# Recognition of a GNAT-Family Acetyltransferase by a Three-Helix Minibinder

The target was a GNAT-family acetyltransferase from Albimonas, shown here as a sequence that may be one domain of the protein.

Target sequence: MTRAPLSDPGAGSAAEPRPTGRVEIAEATSPEDLAAIRALCRAFRTWLMVRYVDHPDIIEAYYAEDRWEALLDDLPRLHAAPEGAILLARLDGRPAGCAMFAPLPEPDACEMKRMYVDGFARGTGVAAGLVEALCALAKARGRTVMRLDTGRIQVEAQALYARRGFVVRGPYYEAPPSLADFLVFMERPL

Starting binder, the first reference: MSRRRRRLTPREREILAIIRFHDFVAYIEIARGLSDGDDIVRSLARDYGFSLEEVRAVRRKVRGR

This is the structural model for those sequences.
């Protein structure tokens, strides 16, 4: 396709703008930030329901709507500083993604949870920025390792984490066999 | 601490995974031996059909012995 010019080739038609907006990442603290976090987590659940359509037992056990909403209302307690954090990414002022960390039984370790970037912001560096900001904050809070689990079919997330210095490891908690076979565990020194 | 000499059964691992996912603060307290359970654990037991006796058995196994 030559873009055969059916119109004036020298006209002031601008090239389609690329998404090159400013990414800002900060802890979510205001009611507006927390509302944005809940909205992103609802979008995350919707995305998961599509991705795991063949695994309704996973959705029923972990992502049932009433339980998910209760968890979302409780995020400030669950991720309270200094043992946890909730990060919100904005792209040109618009909520674009989130990531959180939580304590683990080992005091030097923490776990990345609910890493999600909304569709309009994919390919813009938001995901990598969230991973780096979360790891830097956890390190500033005295943690020496960040851990995560992710679905075995989540190959794009695994590739992102590998590029950001995470390596595959064995399980760090006793998951049931049906879940353990489904998961990949990774960690990164901080 | 070693990998624990007392193994969780598949059922017990399911119970722990549910608690861990929905309230990891409660999970951490159980793992550290600081709590027997709270209202969220009782609510999960009702919703997922496990008994409080099953939760106590899991707690004894994960207390880090």
């Amino acid at each position: 396709m030559t873009r055969a010019p059916l119109s004036d080739p020298g006209a002031g038609s601008a090239a389609e703008p690329r998404p090159t907006g400013r990414v800002e990442i900060a802890e979510a603290t205001s009611p507006e930030d927390l509302a944005a976090i809940r909205a992103l987590c609802r979008a995350f659940r919707t995305w998961l329901m599509v991705r795991y359509v063949d695994h309704p037992d996973i959705i029923e056990a972990y992502y049932a709507e009433d339980r998910w909403e209760a968890l979302l209302d409780d995020l400030p307690r669950l991720h309270a500083a200094p043992e946890g954090a909730i990060l919100l990414a904005r792209l040109d002022g618009r909520p674009a993604g989130c990531a959180m960390f939580a304590p683990l039984p080992e005091p030097d370790a923490c776990e990345m949870k609910r890493m999600y970037v909304d569709g309009f912001a994919r390919g813009t560096g938001v995901a990598a920025g969230l991973v780096e900001a979360l790891c830097a904050l956890a390190k500033a809070r005295g943690r020496t390792v960040m851990r995560l689990d992710t679905g075995r079919i989540q190959v794009e997330a695994q590739a992102l984490y590998a590029r950001r210095g995470f390596v595959v490891r064995g399980p760090y908690y006793e998951a049931p066999p049906s879940l353990a076979d489904f998961l990949v565990f990774m960690e990164r020194p901080l | 601490m070693s990998r624990r000499r007392r193994r969780l059964t598949p059922r017990e691992r399911e119970i722990l995974a549910i608690i861990r996912f929905h309230d990891f603060v409660a999970y951490i307290e159980i793992a550290r031996g600081l709590s027997d359970g709270d209202d969220i654990v009782r609510s999960l037991a009702r919703d997922y059909g496990f008994s409080l006796e099953e939760v106590r058995a899991v707690r004894r196994k994960v207390r880090g012995r």

Every structure described here, and every verdict on binding, came from computation and not from an experiment.

## Helix 1: Phe21 and Arg13

The effect of F21Y on target engagement was predicted to be a large reduction relative to the reference, which stayed in place. Phe21, on the binder's helix 1, had packed against the target's Tyr62, Tyr63 and Trp68. With Tyr21 the model no longer placed the side chain reliably, so no new contacts could be read. The mutation kept the aromatic ring and added only a hydroxyl group, and the old contacts do not explain why so small a change should have cost so much.

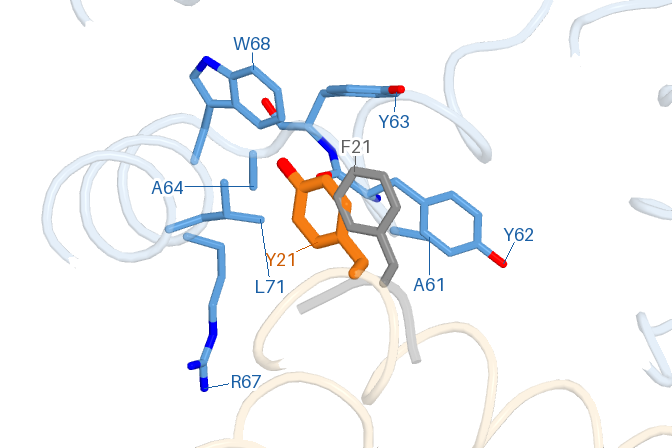
F21Y on the binder, laid onto the earlier design's pose, with the old side chain in gray, the new one in orange and target residues including Tyr62, Tyr63 and Trp68 in blue. Here and below, any dashes link polar atoms that lie close in one sampled model; the text counts only contacts that most of the models share.

R13Y appeared to be neutral for predicted binding, and the reference was kept. Binder residue Arg13, also on helix 1, had lain against Glu174, Ala175 and Pro176 of the target. Tyr13 covered the same three residues and reached Pro177 as well, while the binder's Leu16 gained contact with Glu174. Possibly the broader aromatic contact with the prolines offset the loss of a positive charge beside Glu174.

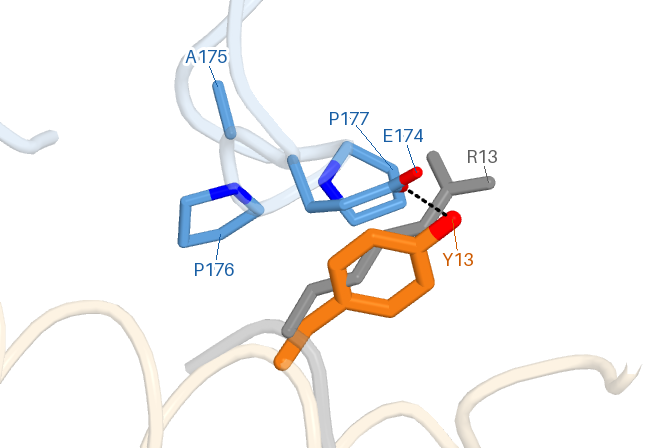
R13Y on the binder, beside target residues Glu174, Ala175, Pro176 and Pro177.

## Helices 1 and 2: Ile18, Phe24, Ile28 and Arg32

With I18Y/F24N/I28F/R32L installed, the binder was predicted to prove far inferior, and the reference did not change. In the reference, Ile18 on helix 1 packed on the target's Ala61 and Tyr62. On helix 2, Phe24 touched Leu78, His79, Ala102, Pro103 and Lys113, Ile28 sat against Pro103, Leu104 and Pro105, and the Arg32 side chain hydrogen-bonded to the backbone of Leu104 and Pro105. None of the four new side chains was placed with any certainty. One likely contributor was Leu32, whose side chain cannot hydrogen-bond, but the four mutations were not separated.

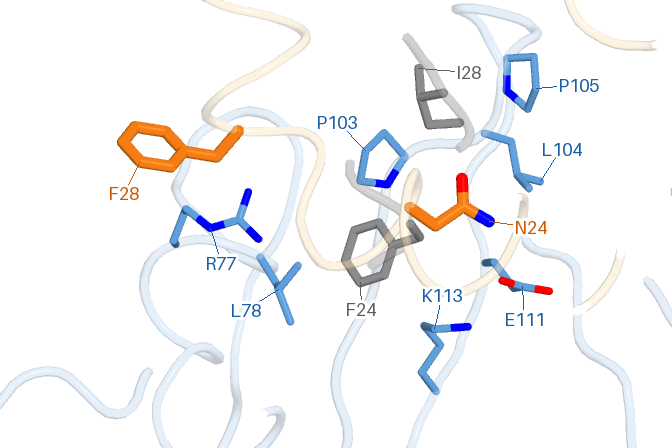
F24N and I28F on the binder, laid onto the earlier design's pose, with target residues including Leu78, Pro103, Leu104, Pro105 and Lys113.

The next design was I18L/I28L/R32K, and it was predicted to hurt binding to the target badly, so the reference stood. It altered three of the same positions more gently: leucine is an isomer of isoleucine, and lysine keeps arginine's positive charge. Even so, the model found no trustworthy position for any of them against Ala61 and Tyr62 or along Pro103, Leu104 and Pro105. The contacts do not show which substitution was responsible, or why such mild ones should have mattered so much.

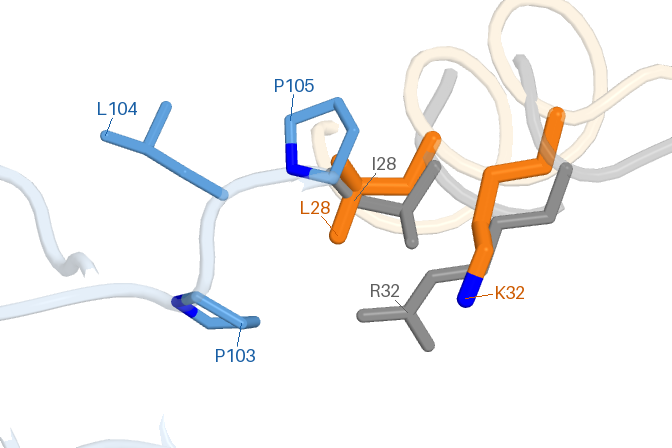
I28L and R32K on the binder, laid onto the earlier design's pose, near target residues Pro103, Leu104 and Pro105.

## The N-Terminal Loop and the Helical Faces

What L8N/R13E/F24M/S43A did, by prediction, was reduce binding, and the reference was retained. In the binder's N-terminal loop, Leu8 had packed on the target's Glu174; Asn8 hydrogen-bonded to it instead. On helix 1, Glu13 kept only Pro176 as a packing partner and lay close to Glu174. On helix 2, Met24 made only slight contact with Leu78, Pro103, Leu104 and Glu111. Ser43, on helix 3, had grazed Arg67, and Ala43 had no lasting contact. Elsewhere, His22 lost its hydrogen bond to the Ala61 backbone and its packing on Tyr62, and Tyr27 came away from Pro105. Repulsion between the negative charges of Glu13 and the target's Glu174 may have contributed, though the mutations were tested only together.

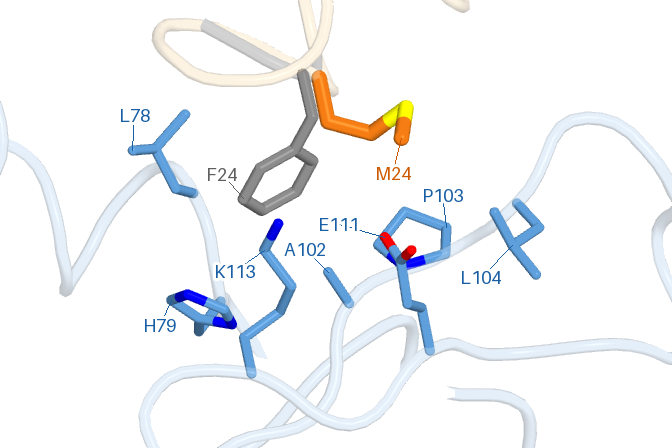
F24M on the binder, with target residues including Leu78, His79, Ala102, Pro103 and Lys113.

The effect of L8F/I18L/Y27E/I40V on target engagement was predicted to be a severe reduction relative to the reference, which was not replaced. Leu8 had rested on the target's Glu174, Ile18 on Ala61 and Tyr62, and Tyr27, on helix 2, on Pro105; Ile40, on helix 3, had made slight contact with Arg67. No replacement could be positioned dependably. Exchanging tyrosine for a charged glutamate against nonpolar Pro105 was plausibly unfavorable, but its share of the loss is unknown.

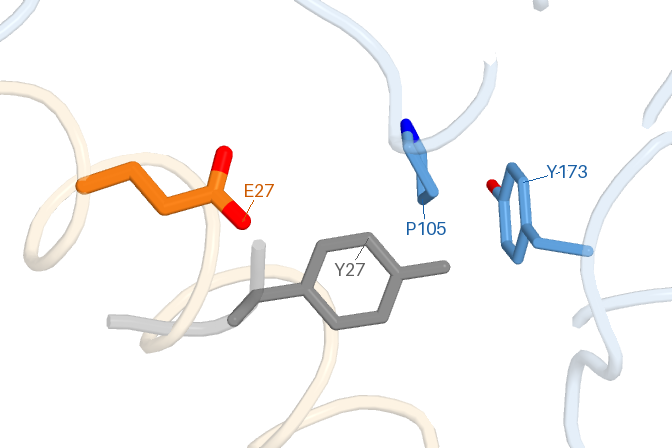
Y27E on the binder, laid onto the earlier design's pose, near target residues Pro105 and Tyr173.

## The Asp23 Loop and Helix 3

D23E appeared to compromise predicted binding severely, leaving the reference as it was. Asp23 sits in the binder's loop between helices 1 and 2, where it formed a salt bridge with the target's Arg77 despite lying near the like-charged Asp74. Glu23 had no reliable placement. Since both residues are negatively charged, the greater length of glutamate may have been what this site did not accommodate.

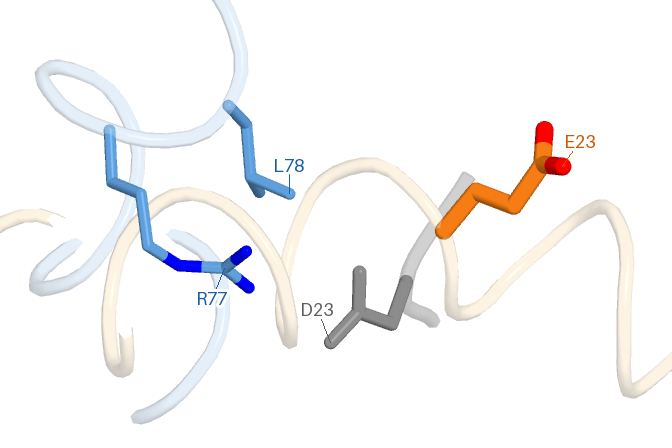
D23E on the binder, laid onto the earlier design's pose, near target residues Arg77 and Leu78.

With Y48I installed, the binder was predicted to prove much inferior, and the reference held. On helix 3, Tyr48 had packed on the target's Ala61 while its side chain hydrogen-bonded to that residue's backbone. The model gave no secure position for Ile48. Isoleucine lacks both the aromatic ring and the hydroxyl of tyrosine, and losing the two together may account for the result.

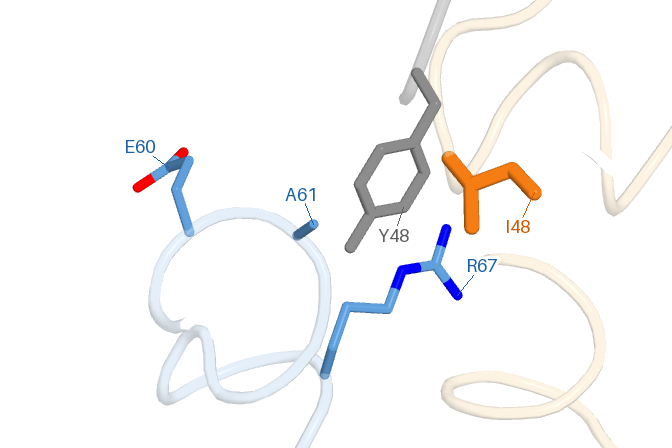
Y48I on the binder, laid onto the earlier design's pose, near target residues Glu60, Ala61 and Arg67.

## Position 17 on Helix 1

The A17F mutation was next, and it was predicted to help binding to the target, making this design the new reference. Ala17, on the binder's helix 1, had touched only Pro176. Phe17 kept that contact and added Tyr62, Tyr173 and Leu179, all on the target. The binder's Arg20 also gained a salt bridge with Asp149, whereas His22 lost its hydrogen bond to the Ala61 backbone and Tyr48 its packing on Ala61. The larger aromatic side chain probably helped by covering more of this largely nonpolar and aromatic surface.

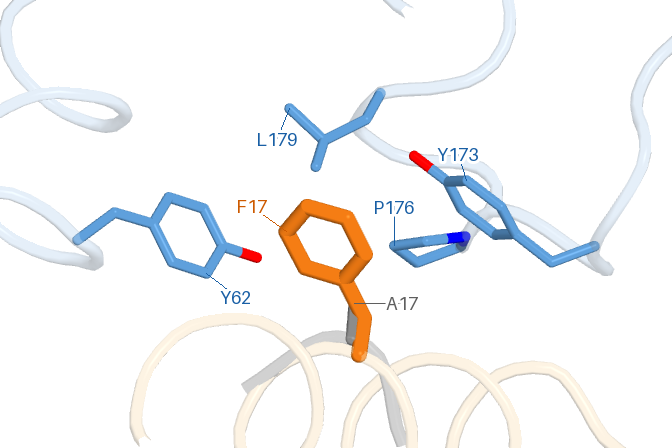
A17F on the binder, with target residues Tyr62, Tyr173, Pro176 and Leu179.

## Positions 21, 24 and 48

What F21Q/A31V/Y48F did, by prediction, was leave binding about as it was, so the A17F design remained the reference. On helix 1, Gln21 kept the target's Tyr62 but not Tyr63. On helix 2, Val31 stayed against Pro105, as Ala31 had. On helix 3, Phe48 gave up tyrosine's hydrogen bond to the Ala61 backbone; it packed on Arg67 instead, and its own backbone hydrogen-bonded to that residue. Arg13 exchanged Ala175 for Pro177, Leu8 lost Glu174, and Asp47 lost its salt bridge with Arg67. The new contacts may roughly have balanced those lost.

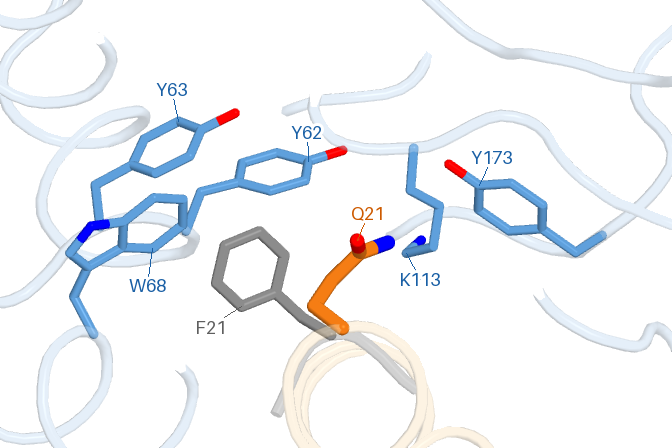
F21Q on the binder, with target residues including Tyr62, Tyr63 and Trp68.

The effect of R3E/F21Q/F24H/Y48F on target engagement was predicted to be an improvement relative to the reference, and this design took its place. Residue 3, in the N-terminal loop, had no steady target contact before or after. Gln21 again kept only Tyr62, and Phe48 again met Arg67 through packing and a backbone hydrogen bond, with Asp47's salt bridge to Arg67 lost. On helix 2, Phe24 had packed on the target's Ala102, Pro103 and Lys113. His24 kept the first two, added Leu78 and His79, and hydrogen-bonded through its side chain to the Leu78 backbone. Histidine's pairing of an aromatic ring with polar nitrogens may have suited this site, although no design tested F24H alone.

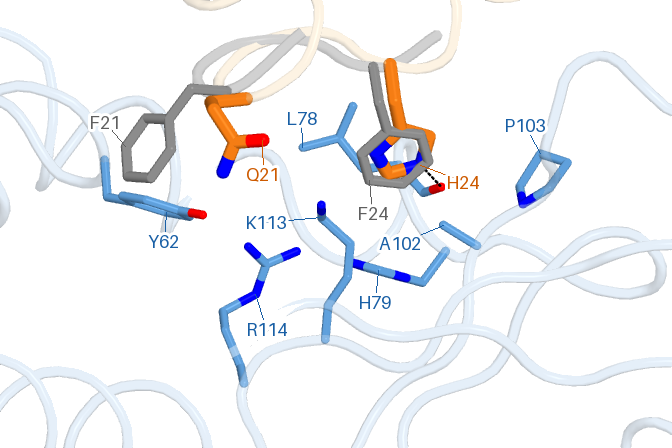
F21Q and F24H on the binder, with target residues including Tyr62, Leu78, His79, Ala102 and Pro103.

H24N/I28E/F48L appeared to compromise predicted binding, and the reference was unchanged. The binder's whole pose shifted. Asn24 hydrogen-bonded to the target's Pro103 backbone and to Glu111 and Lys113, but lost histidine's packing. Glu28 kept Pro105 and lost Pro103 and Leu104, while Leu48 held both of Phe48's contacts with Arg67. Arg5 gained a salt bridge with Glu174, Phe17 reached Leu183, and the Arg20 backbone hydrogen-bonded to Lys113. In exchange, Leu8 and Arg13 lost Glu174, and Pro10 lost Pro177. A charged Glu28 was probably a poor match for the nonpolar stretch that Ile28 had covered, but the three mutations cannot be judged separately.

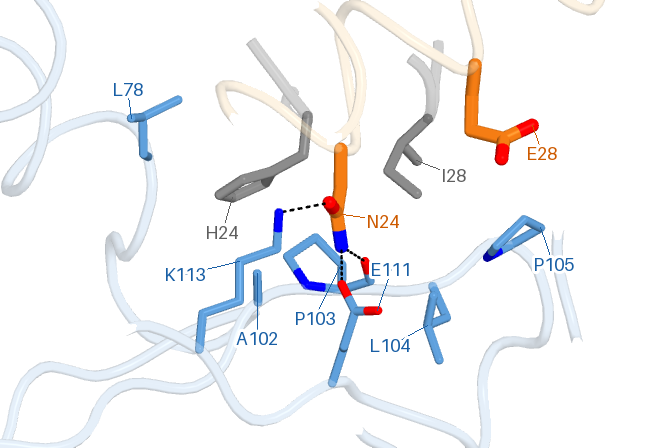
H24N and I28E on the binder, with target residues including Leu78, Pro103, Leu104, Pro105, Glu111 and Lys113.

## The Helix 1 Edge, Helix 2 and the Following Loop

With P10D/H22N/I28V installed, the binder was predicted to prove superior, and it became the reference. On helix 1, Asp10 still packed on the target's Pro177 and Asn22 on Arg67. On helix 2, Val28 stayed against Pro103, Leu104 and Pro105, just as Ile28 had. Because the listed contacts were identical before and after, they do not explain the gain, nor can it be assigned to any one of the three.

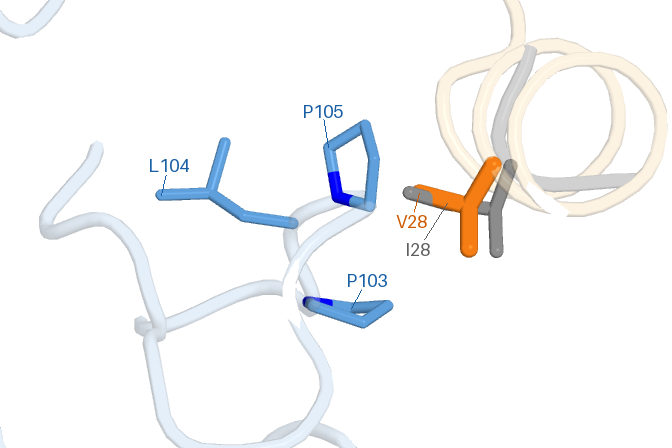
I28V on the binder, with target residues Pro103, Leu104 and Pro105.

The D36E/G37S/D47K design was predicted not to change binding to the target appreciably, and the reference was kept. Residues 36 and 37, in the loop between helices 2 and 3, had no steady target contact in either version. Asp47, on helix 3, had none to lose, but Lys47 came close to the like-charged Arg77. Ile18 gained Arg67, while Phe17 lost Ala61, Gln21 lost Tyr62 and Phe48 lost its packing on Arg67. The contacts do not make clear why these losses carried so little predicted cost.

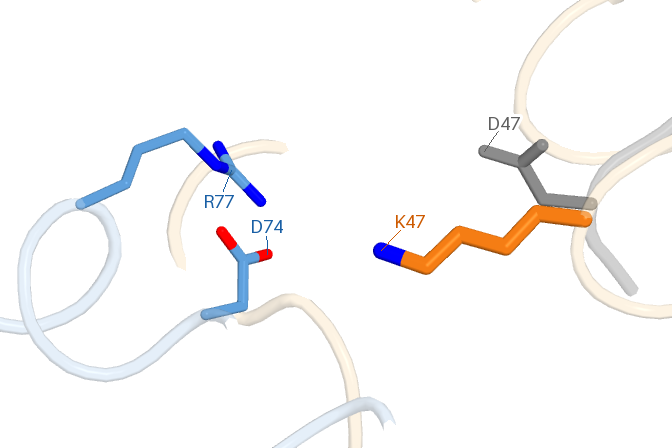
D47K on the binder, near target residues Asp74 and Arg77.

What A31V/L34E/S35D did, by prediction, was leave binding about where it stood, and the reference was not replaced. Val31, on helix 2, packed on the target's Pro105 as alanine had. Positions 34 and 35, in the loop that follows, lacked steady target contact with either the old or the new residues. Leu8 lost Glu174 and Arg13 lost Ala175. The near-neutral result may reflect how little the mutated positions themselves changed at the interface.

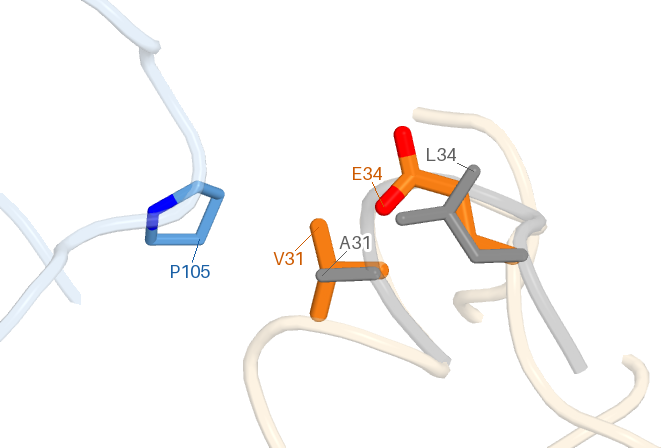
A31V and L34E on the binder, near target residue Pro105.

The best design overall was therefore the one completed by P10D/H22N/I28V, which also carried A17F and R3E/F21Q/F24H/Y48F. It was predicted to bind far better than the starting design.

Final binder: MSERRRRLTDREREILFIIRQNDHVAYVEIARGLSDGDDIVRSLARDFGFSLEEVRAVRRKVRGR

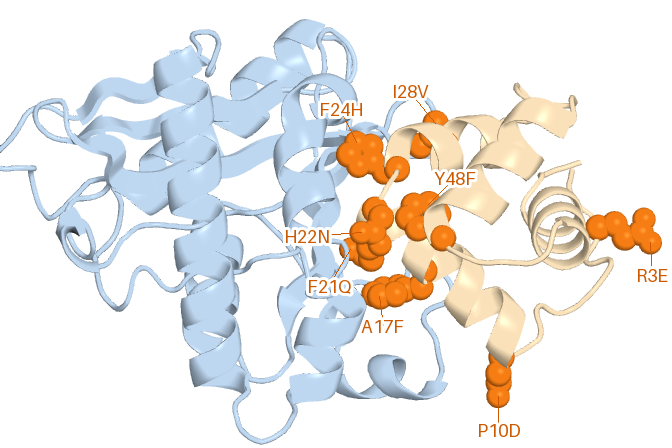
The whole final complex, with the target in pale blue, the binder in pale orange and the side chains that differ from the start shown as orange spheres.

## What This Target Wants from a Binder

The predictions favored a large aromatic residue at binder position 17, against the target's Tyr62, Tyr173, Pro176 and Leu179. This was the clearest gain, because A17F was tested alone. They also favored aspartate at 23, facing Arg77; even glutamate fared far worse there.

Along helix 2, they favored histidine at 24, near Leu78 and Pro103, and a branched nonpolar residue, valine or isoleucine, at 28. Tyr27 and Arg32 were best left alone: Tyr27 packed on Pro105, while Arg32 hydrogen-bonded to the backbone of Leu104 and Pro105 and, in the final model, paired with Glu83. Ile18, on helix 1, also looked worth keeping. Support for these five positions came from combined mutations, so it is weaker.

Position 48 appeared to need an aromatic ring. Tyrosine and phenylalanine both occurred in strong designs, isoleucine alone fared far worse, and leucine was tested only within a weaker combination. Position 13 accepted arginine or tyrosine, whereas glutamate, next to Glu174, appeared in a weaker combination. Position 21 resisted a simple rule: tyrosine alone was strongly disfavored in the starting design, yet glutamine was tolerated in later combinations.

The predictions advised against placing negative charge beside Glu174 or against the nonpolar Pro103 to Pro105 stretch, and against assuming that a conservative substitution is a safe one.